User: How can a small protein grip a surface where greasy side chains lie among lysines and arginines, covering the former without stranding the charges away from water? The target is an Arm DNA-binding domain-containing protein from Alteromonadales, and the binder is an 85-residue minibinder.

Target: MALKAAQIKGLTCPQGQKQKKEYDSNGLYLLIKNTGGQLWRFRYKYGGKHKEMALGKYPSVTLGVAREKAEAARSLLANGIDPMFKRKQQSINRLTRI

Starting binder: SLRREAENKAEELLDEDEISEDEFREFVSLFIRYVLEESGTDEEDVRFAFLFAGFVAKFAKSEEDRENGGVLSKIVIEDYMEMNQ

Backbone model:
């Protein structure tokens, strides 16, 4: 069901597949690429559409940090805010501040 | 869609040798709206980001506008890279 930190070190992409999704909970999963990349993704619904956002790379972003990022995104969703919209808005505000 | 609307507007304006400041600002505002509301992480988004960069290169008259345009296109390109590595 939910991932355990010790479990992640042994996860691999099966032979013959390009990638494998390893689910934690409530939309958070680790994407294991056949090229070796391990990428946190958060899948959610907004405005009647399924959406996904990147939460960073394992192991730089640990399971605990990925869960924190997913929970922050869920908090925004609970307030009716698309977390991807918020991320982009923050990027625009930060980079166009003059 | 905002992307199609913006692409059509860009093609219209790019046929001109010059455009007004209002036309420039309106298009940049349209691209910002696209980035916030509609941009995703597929090849069409990246292609449009490069089209926008070309529009800014052709028509921006200040260094600030050129730099802001670079920042905006980069948001789309980096999102694509993060989701499609």
């Amino acid at each position: 069901m939910a991932l355990k930190a010790a479990q992640i070190k042994g996860l691999t992409c099966p032979q013959g597949q390009k990638q494998k999704k390893e689910y934690d909970s409530n939309g958070l999963y680790l994407l294991i690429k056949n090229t070796g990349g391990q990428l946190w993704r958060f899948r959610y619904k907004y405005g009647g559409k399924h959406k996904e956002m990147a939460l960073g790379k394992y192991p730089s972003v640990t399971l605990g940090v990925a869960r924190e990022k997913a929970e922050a995104a869920r908090s925004l969703l609970a307030n009716g805010i698309d977390p991807m919209f918020k991320r982009k808005q923050q990027s625009i505000n930060r980079l166009t501040r003059i | 869609s905002l992307r199609r609307e913006a692409e059509n507007k860009a093609e219209e304006l790019l046929d001109e040798d010059e455009i007004s400041e209002d036309e420039f600002r309106e298009f940049v505002s349209l691209f910002i709206r696209y980035v916030l509301e509609e941009s995703g992480t597929d090849e069409e988004d990246v292609r449009f980001a490069f089209l926008f960069a070309g529009f800014v290169a052709k028509f921006a008259k200040s260094e600030e506008d050129r730099e802001n345009g670079g920042v905006l296109s980069k948001i789309v390109i980096e999102d694509y890279m993060e989701m499609n590595q």

Reply: It needs to match nonpolar surfaces while leaving polar groups a partner or access to solvent. Every structure here is predicted, and every binding outcome is inferred from those structures, with nothing measured.

Initially, binder helix 2 rests L36 against target F85, K88, Q89 and I92. Binder helix 4 runs from target L95 to a group of strands, where its M83 meets target R41, E52, M53 and A54. Each candidate adds mutations to the running best, beginning with this binder.

User: Which direction does affinity move with V35F+E37I?

Reply: Upward, in the prediction, and both mutations carry forward. Binder V35 offers a backbone hydrogen bond to target K88; phenylalanine keeps it and also lies against K88 and I92. That added nonpolar cover plausibly helps. Binder position 37 makes no lasting contact either way, though the two effects aren't separated.

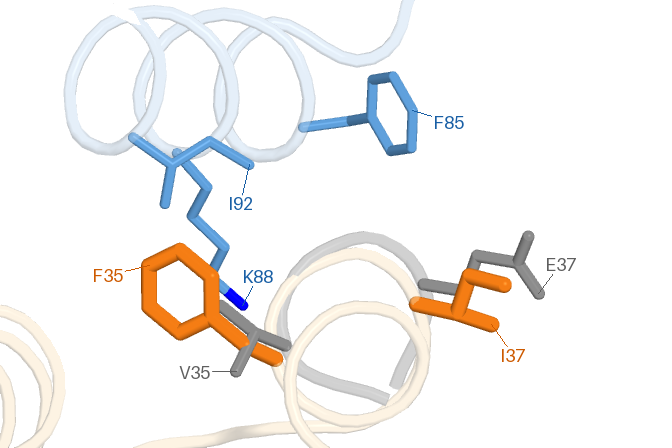
V35F+E37I near target F85, K88 and I92, with old side chains gray, new ones orange and target residues blue. Each close-up shows one of several predicted models, with close polar atoms joined by dashes; the text goes by what most predictions agree on, which may be fewer bonds.

User: What happens to binding when the binder carries F35V+T41N?

Reply: Predicted binding deteriorates. Valine only grazes target K88 and I92, while binder loop position 41 stays out of contact. This supports a role for side-chain reach at 35, although T41N could contribute.

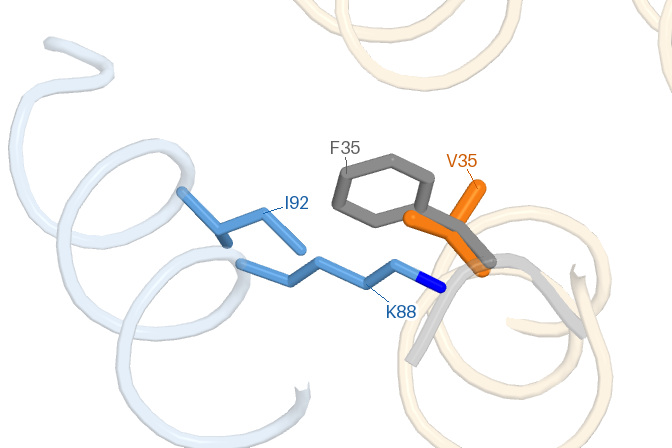
F35V beside target K88 and I92.

User: Is E21L+E64W predicted to bind better or less well than the running best?

Reply: Far weaker binding is predicted, with no reliable placement on the target. Binder E21 has no steady contact, but E64, in helix 4, hydrogen-bonds to target T96 and forms a salt bridge with R97. Bulky tryptophan may fit poorly against that polar loop.

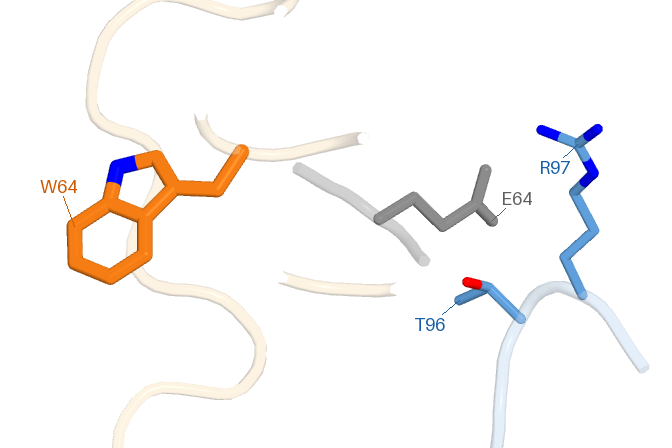
E64W laid onto the earlier pose, with target T96 and R97.

User: Which way does affinity move with E21D?

Reply: It is predicted to stay about put, so E21 remains. Neither acid engages the target from this helix 2 position. Binder R25 no longer sits close to the like-charged target R97, but that brings no evident benefit.

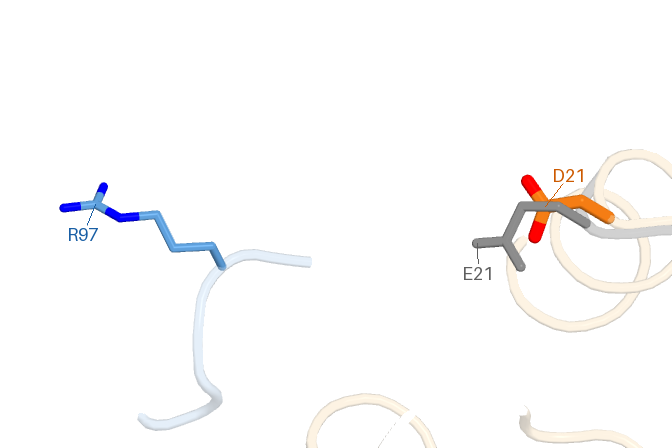
E21D shown with target R97.

User: What happens to binding with E64P+N84H?

Reply: It is expected to deteriorate sharply, and no dependable complex emerges. Proline cannot reproduce glutamate's polar contacts with target T96 and R97, and may distort binder helix 4. Binder N84 only brushes target R41, but its replacement may matter too.

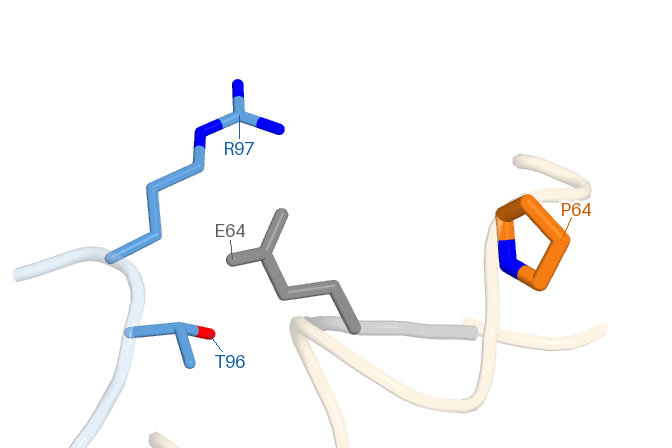
E64P overlaid on the earlier pose, beside target T96 and R97.

User: How would one anticipate F35L+L36W to compare with the running best?

Reply: Much weaker binding is expected, without a convincing pose. Binder F35 and L36 together cover target F85, K88, Q89 and I92. Tryptophan may be too large for leucine's place on this helix, though its neighbour changes as well.

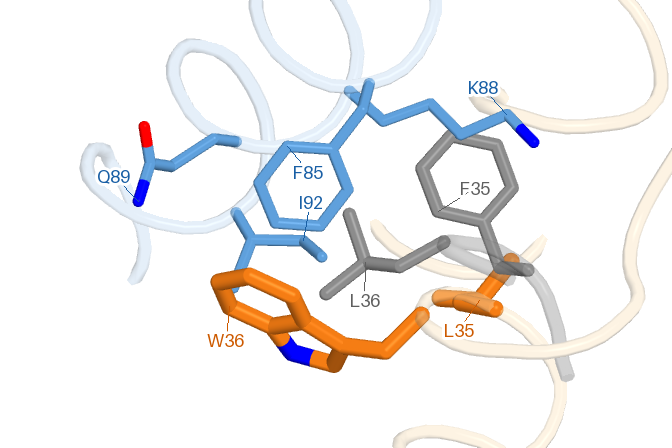
F35L+L36W with target F85, K88, Q89 and I92.

User: Where does affinity go with L36I+E82Q?

Reply: Essentially nowhere in the prediction, and neither mutation is kept. Binder I36 holds target F85 and I92 but gives up K88 and Q89. Binder Q82 keeps the backbone hydrogen bond to target R41 while losing contact with A54, so the charge at 82 seems dispensable.

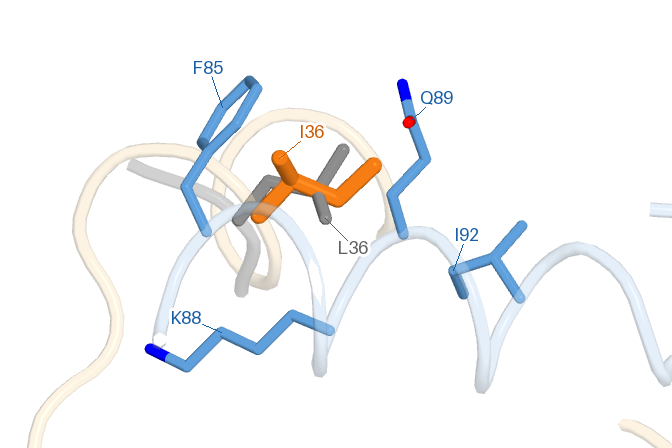
L36I with target F85, K88, Q89 and I92.

User: What becomes of binding with E5I+F35I?

Reply: Modelled binding stays roughly level, leaving the running best unchanged. Binder position 5, in helix 1, is outside the interface. Binder I35 loses the backbone hydrogen bond but still presses against target K88 and I92, suggesting that an aromatic ring is optional.

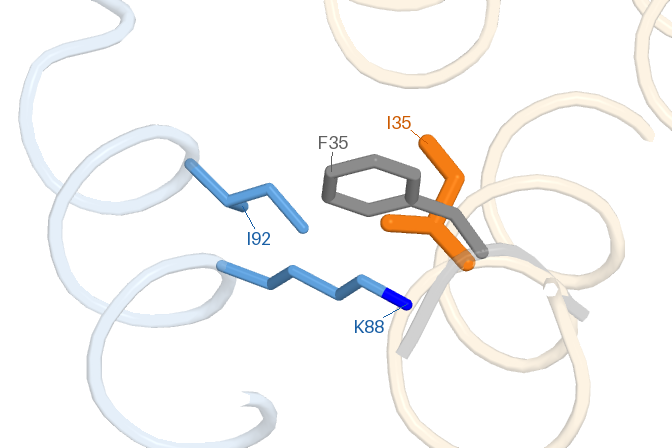
F35I beside target K88 and I92.

User: Is stronger or weaker binding expected from E21A+I75K?

Reply: Far weaker binding is expected, and the placement becomes uncertain. Binder E21 has no stable partner, and I75, in helix 4, only skims target S91. Those contacts explain little, although lysine may be unwelcome near an already positive target helix.

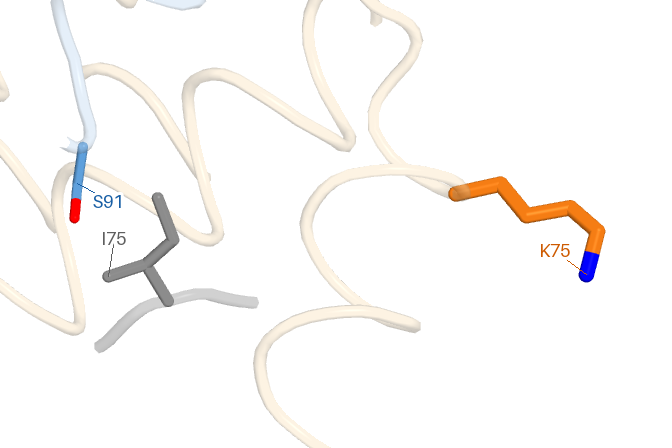
I75K laid onto the earlier pose, near target S91.

User: Which direction does affinity take with L36M+D65Y?

Reply: Steeply downward by prediction, with no trustworthy pose. Tyrosine removes the charge behind binder D65's salt bridge to target R97, while flexible methionine replaces the leucine seated against target F85 and I92. Either could be responsible.

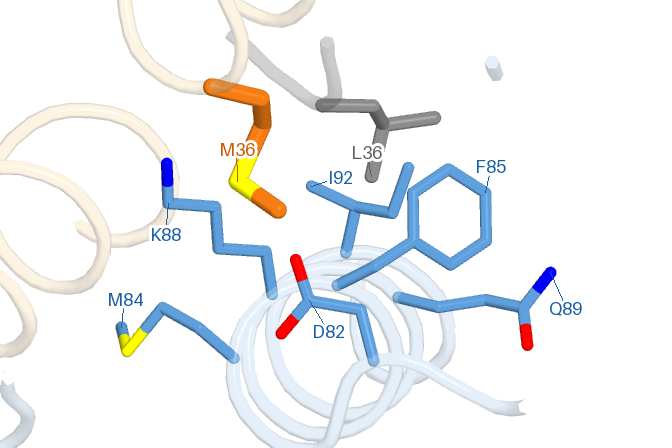
L36M overlaid on the earlier pose, with target D82, M84, F85, K88, Q89 and I92.

User: What happens to binding when the binder carries D79Q?

Reply: Predicted binding improves, making this the running best. In helix 4, aspartate lightly touches target M84; glutamine brushes K88 too. Binder I75 also settles against target S91, and binder M83 against target M53. The longer, neutral side chain may help the helix seat, since its own contacts are slight.

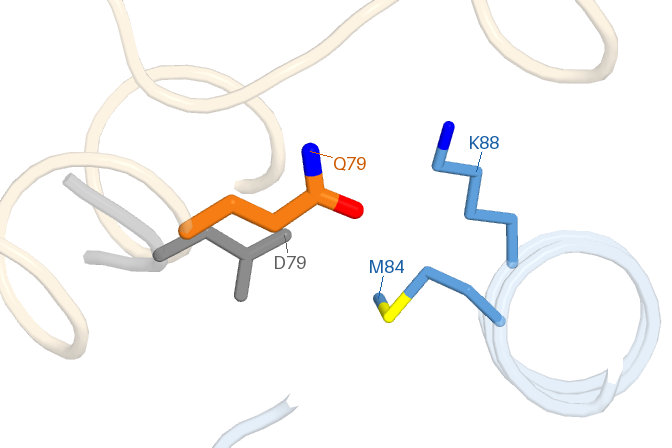
D79Q beside target M84 and K88.

User: What would one anticipate for F35G+N68R against that running best?

Reply: Much weaker binding is predicted, with no settled arrangement. Glycine removes the side chain covering target K88 and I92 and tends to loosen helices. Binder N68 contacts target L95 and hydrogen-bonds to T96, a close fit that the longer arginine may not reproduce.

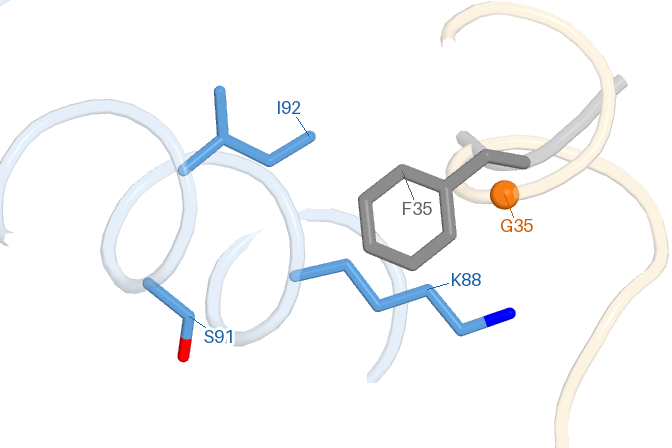
F35G with target K88, S91 and I92.

User: Which way does affinity move with I32V+E64Q?

Reply: Upward, as computed, and both mutations join the running best. Binder V32, in helix 2, keeps isoleucine's contact with target I98. Binder Q64 gives up the salt bridge to target R97 and only grazes T96, while binder R25 gains a hydrogen bond to the R97 backbone. The target loop may sit better, but neither mutation can be credited alone. The earlier losses with tryptophan and proline at 64 probably involve more than a missing salt bridge.

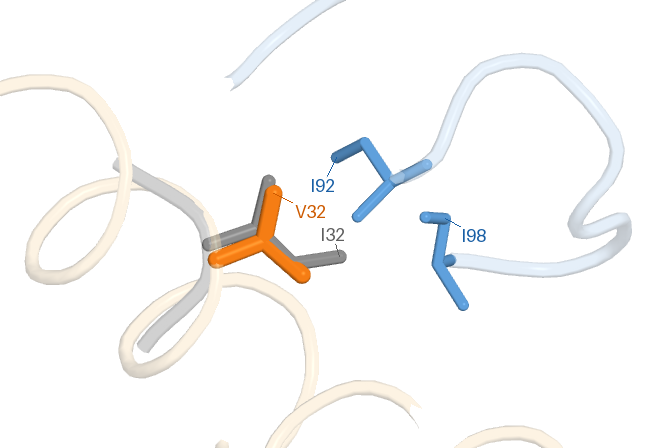
I32V with target I92 and I98.

User: What happens to binding with R25H+F35L?

Reply: It is predicted to deteriorate greatly. Binder L35 retains the contacts with target K88 and I92, but H25 loses arginine's bond to the target R97 backbone. Binder V32 also leaves target I98, and binder N68 loses target L95 and the T96 backbone. This suggests a loosened hold on the loop, without clearing F35L of blame.

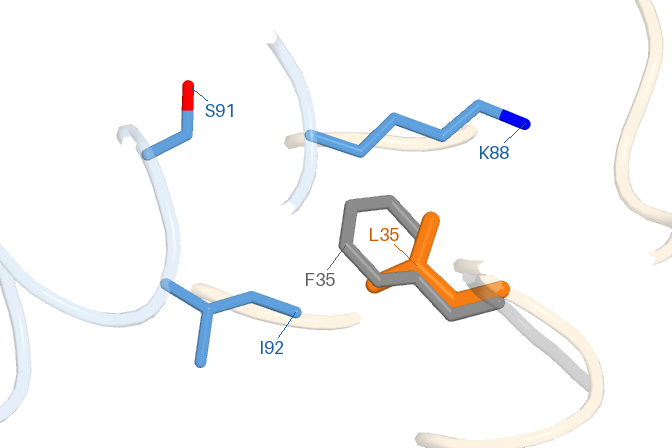
F35L with target K88, S91 and I92.

User: Is F35Y expected to bind better or less well than the running best?

Reply: Weaker binding is expected. Tyrosine preserves the local contacts with target K88 and I92, yet binder R25, V32 and I75 lose their respective holds on target R97, I98 and S91. Accommodating the added hydroxyl may shift the wider interface.

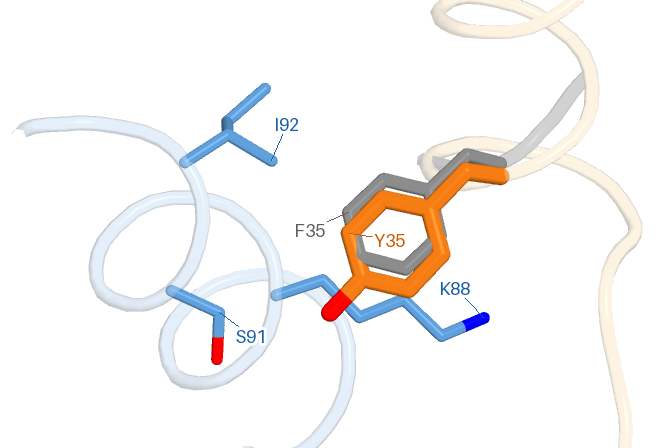
F35Y beside target K88, S91 and I92.

User: Where does affinity go with Q64R+D65I?

Reply: Far downward in the prediction, with no reliable complex. Binder Q64 and D65 only brush target T96 and R97, respectively, so lost contacts hardly account for it. Adding a positive charge and removing a negative one near target R97 may cause repulsion.

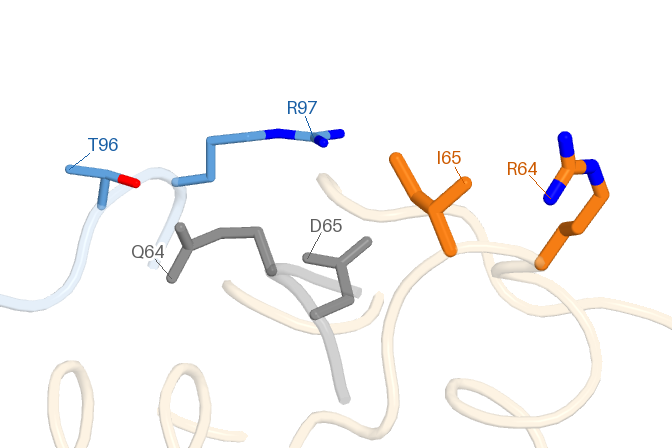
Q64R+D65I laid onto the earlier pose, with target T96 and R97.

User: What becomes of binding with V32K+M83A?

Reply: It is expected to deteriorate severely, and the pose is unresolved. Lysine puts a charge where binder V32 meets the nonpolar target I98. Alanine lacks methionine's reach across target R41, E52, M53 and A54. Both ends of the interface may suffer.

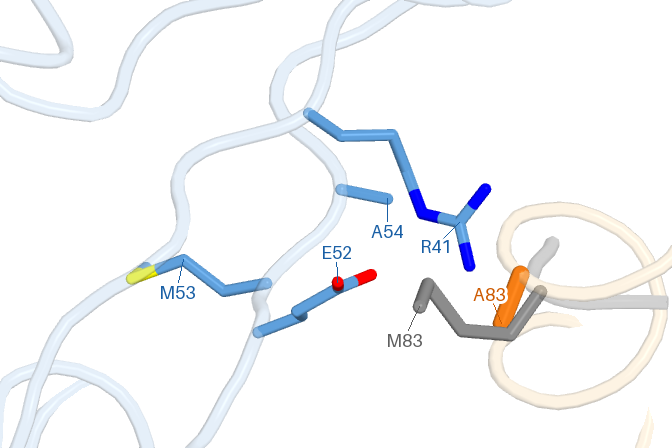
M83A with target R41, E52, M53 and A54.

User: How would one anticipate S39F+L72F to compare?

Reply: Far weaker binding is predicted. Binder loop position 39 keeps its backbone hydrogen bond to target K88 but loses the one from serine's hydroxyl. Binder F72 meets target I92 where leucine meets L95, and binder R25 and N68 lose their bonds to the target loop's backbone. The added bulk may displace the binder.

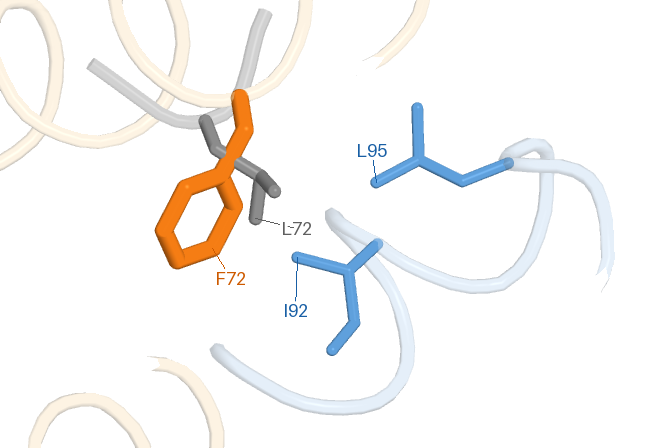
L72F with target I92 and L95.

User: Which direction does affinity move with L36E+M83Q?

Reply: Sharply downward, as modelled, with no credible placement. Glutamate brings charge to leucine's seat by target F85, and glutamine puts a polar amide where methionine spans the target strands around M53 and A54. Both are costly to take out of water, which may explain the loss.

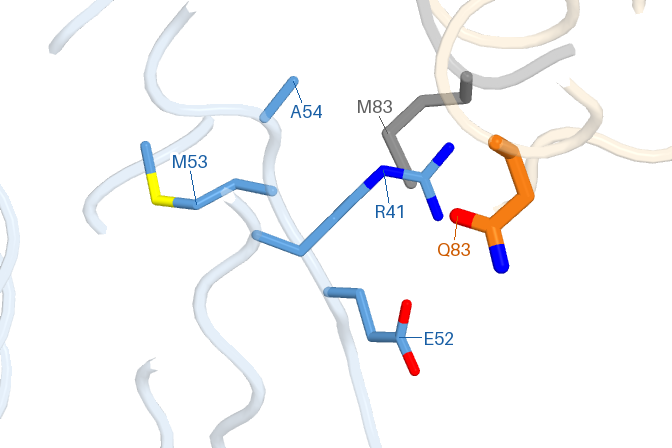
M83Q with target R41, E52, M53 and A54.

User: Which candidate is best overall?

Reply: The one carrying I32V+V35F+E37I+E64Q+D79Q. It is predicted to bind far better than the starting binder, with a confidently modelled interface.

Final binder: SLRREAENKAEELLDEDEISEDEFREFVSLFVRYFLIESGTDEEDVRFAFLFAGFVAKFAKSEQDRENGGVLSKIVIEQYMEMNQ

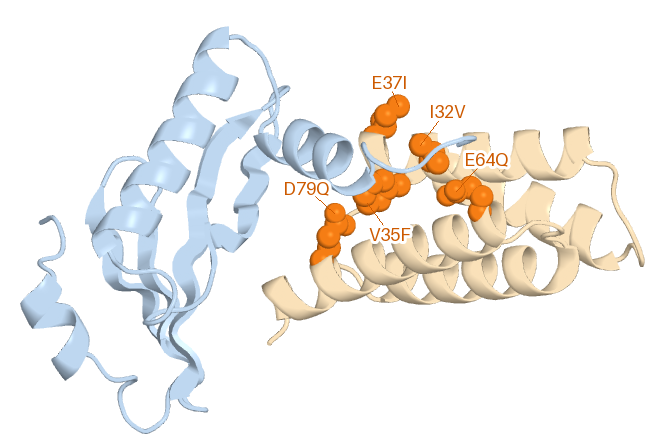
The final complex, with the target pale blue, the binder pale orange and side chains that differ from the start as orange spheres.

User: What does this target want from a binder?

Reply: The predictions favor well-fitted nonpolar side chains against the target helix. Binder F35 covers target K88 and I92, and binder L36 meets target F85, K88 and Q89; isoleucine appears tolerable at either position. Binder S39 adds hydrogen bonds to target K88, binder I75 rests on target S91, and glutamine is preferred to aspartate at binder position 79.

At the target loop, they favor compact nonpolar groups backed by hydrogen bonds. Binder V28 and V32 meet target I98, binder V71 and L72 meet target L95, and binder R25 and N68 bond to the backbone of target R97 and T96. Neutral glutamine serves at binder position 64. On the target strands, the favored design lays down the long, nonpolar M83, with backbone hydrogen bonds linking binder E82 and Q85 to target R41 and K33.

The predictions disfavor tyrosine at binder position 35. Other warnings come from paired mutations and are less certain: avoid small residues at 35, charge at 32, 36 or 75, large rings at 36, 39, 64 or 72, proline or arginine at 64, and a short or polar residue at 83. They also favor leaving binder R25, D65 and N68 in place beside the target loop.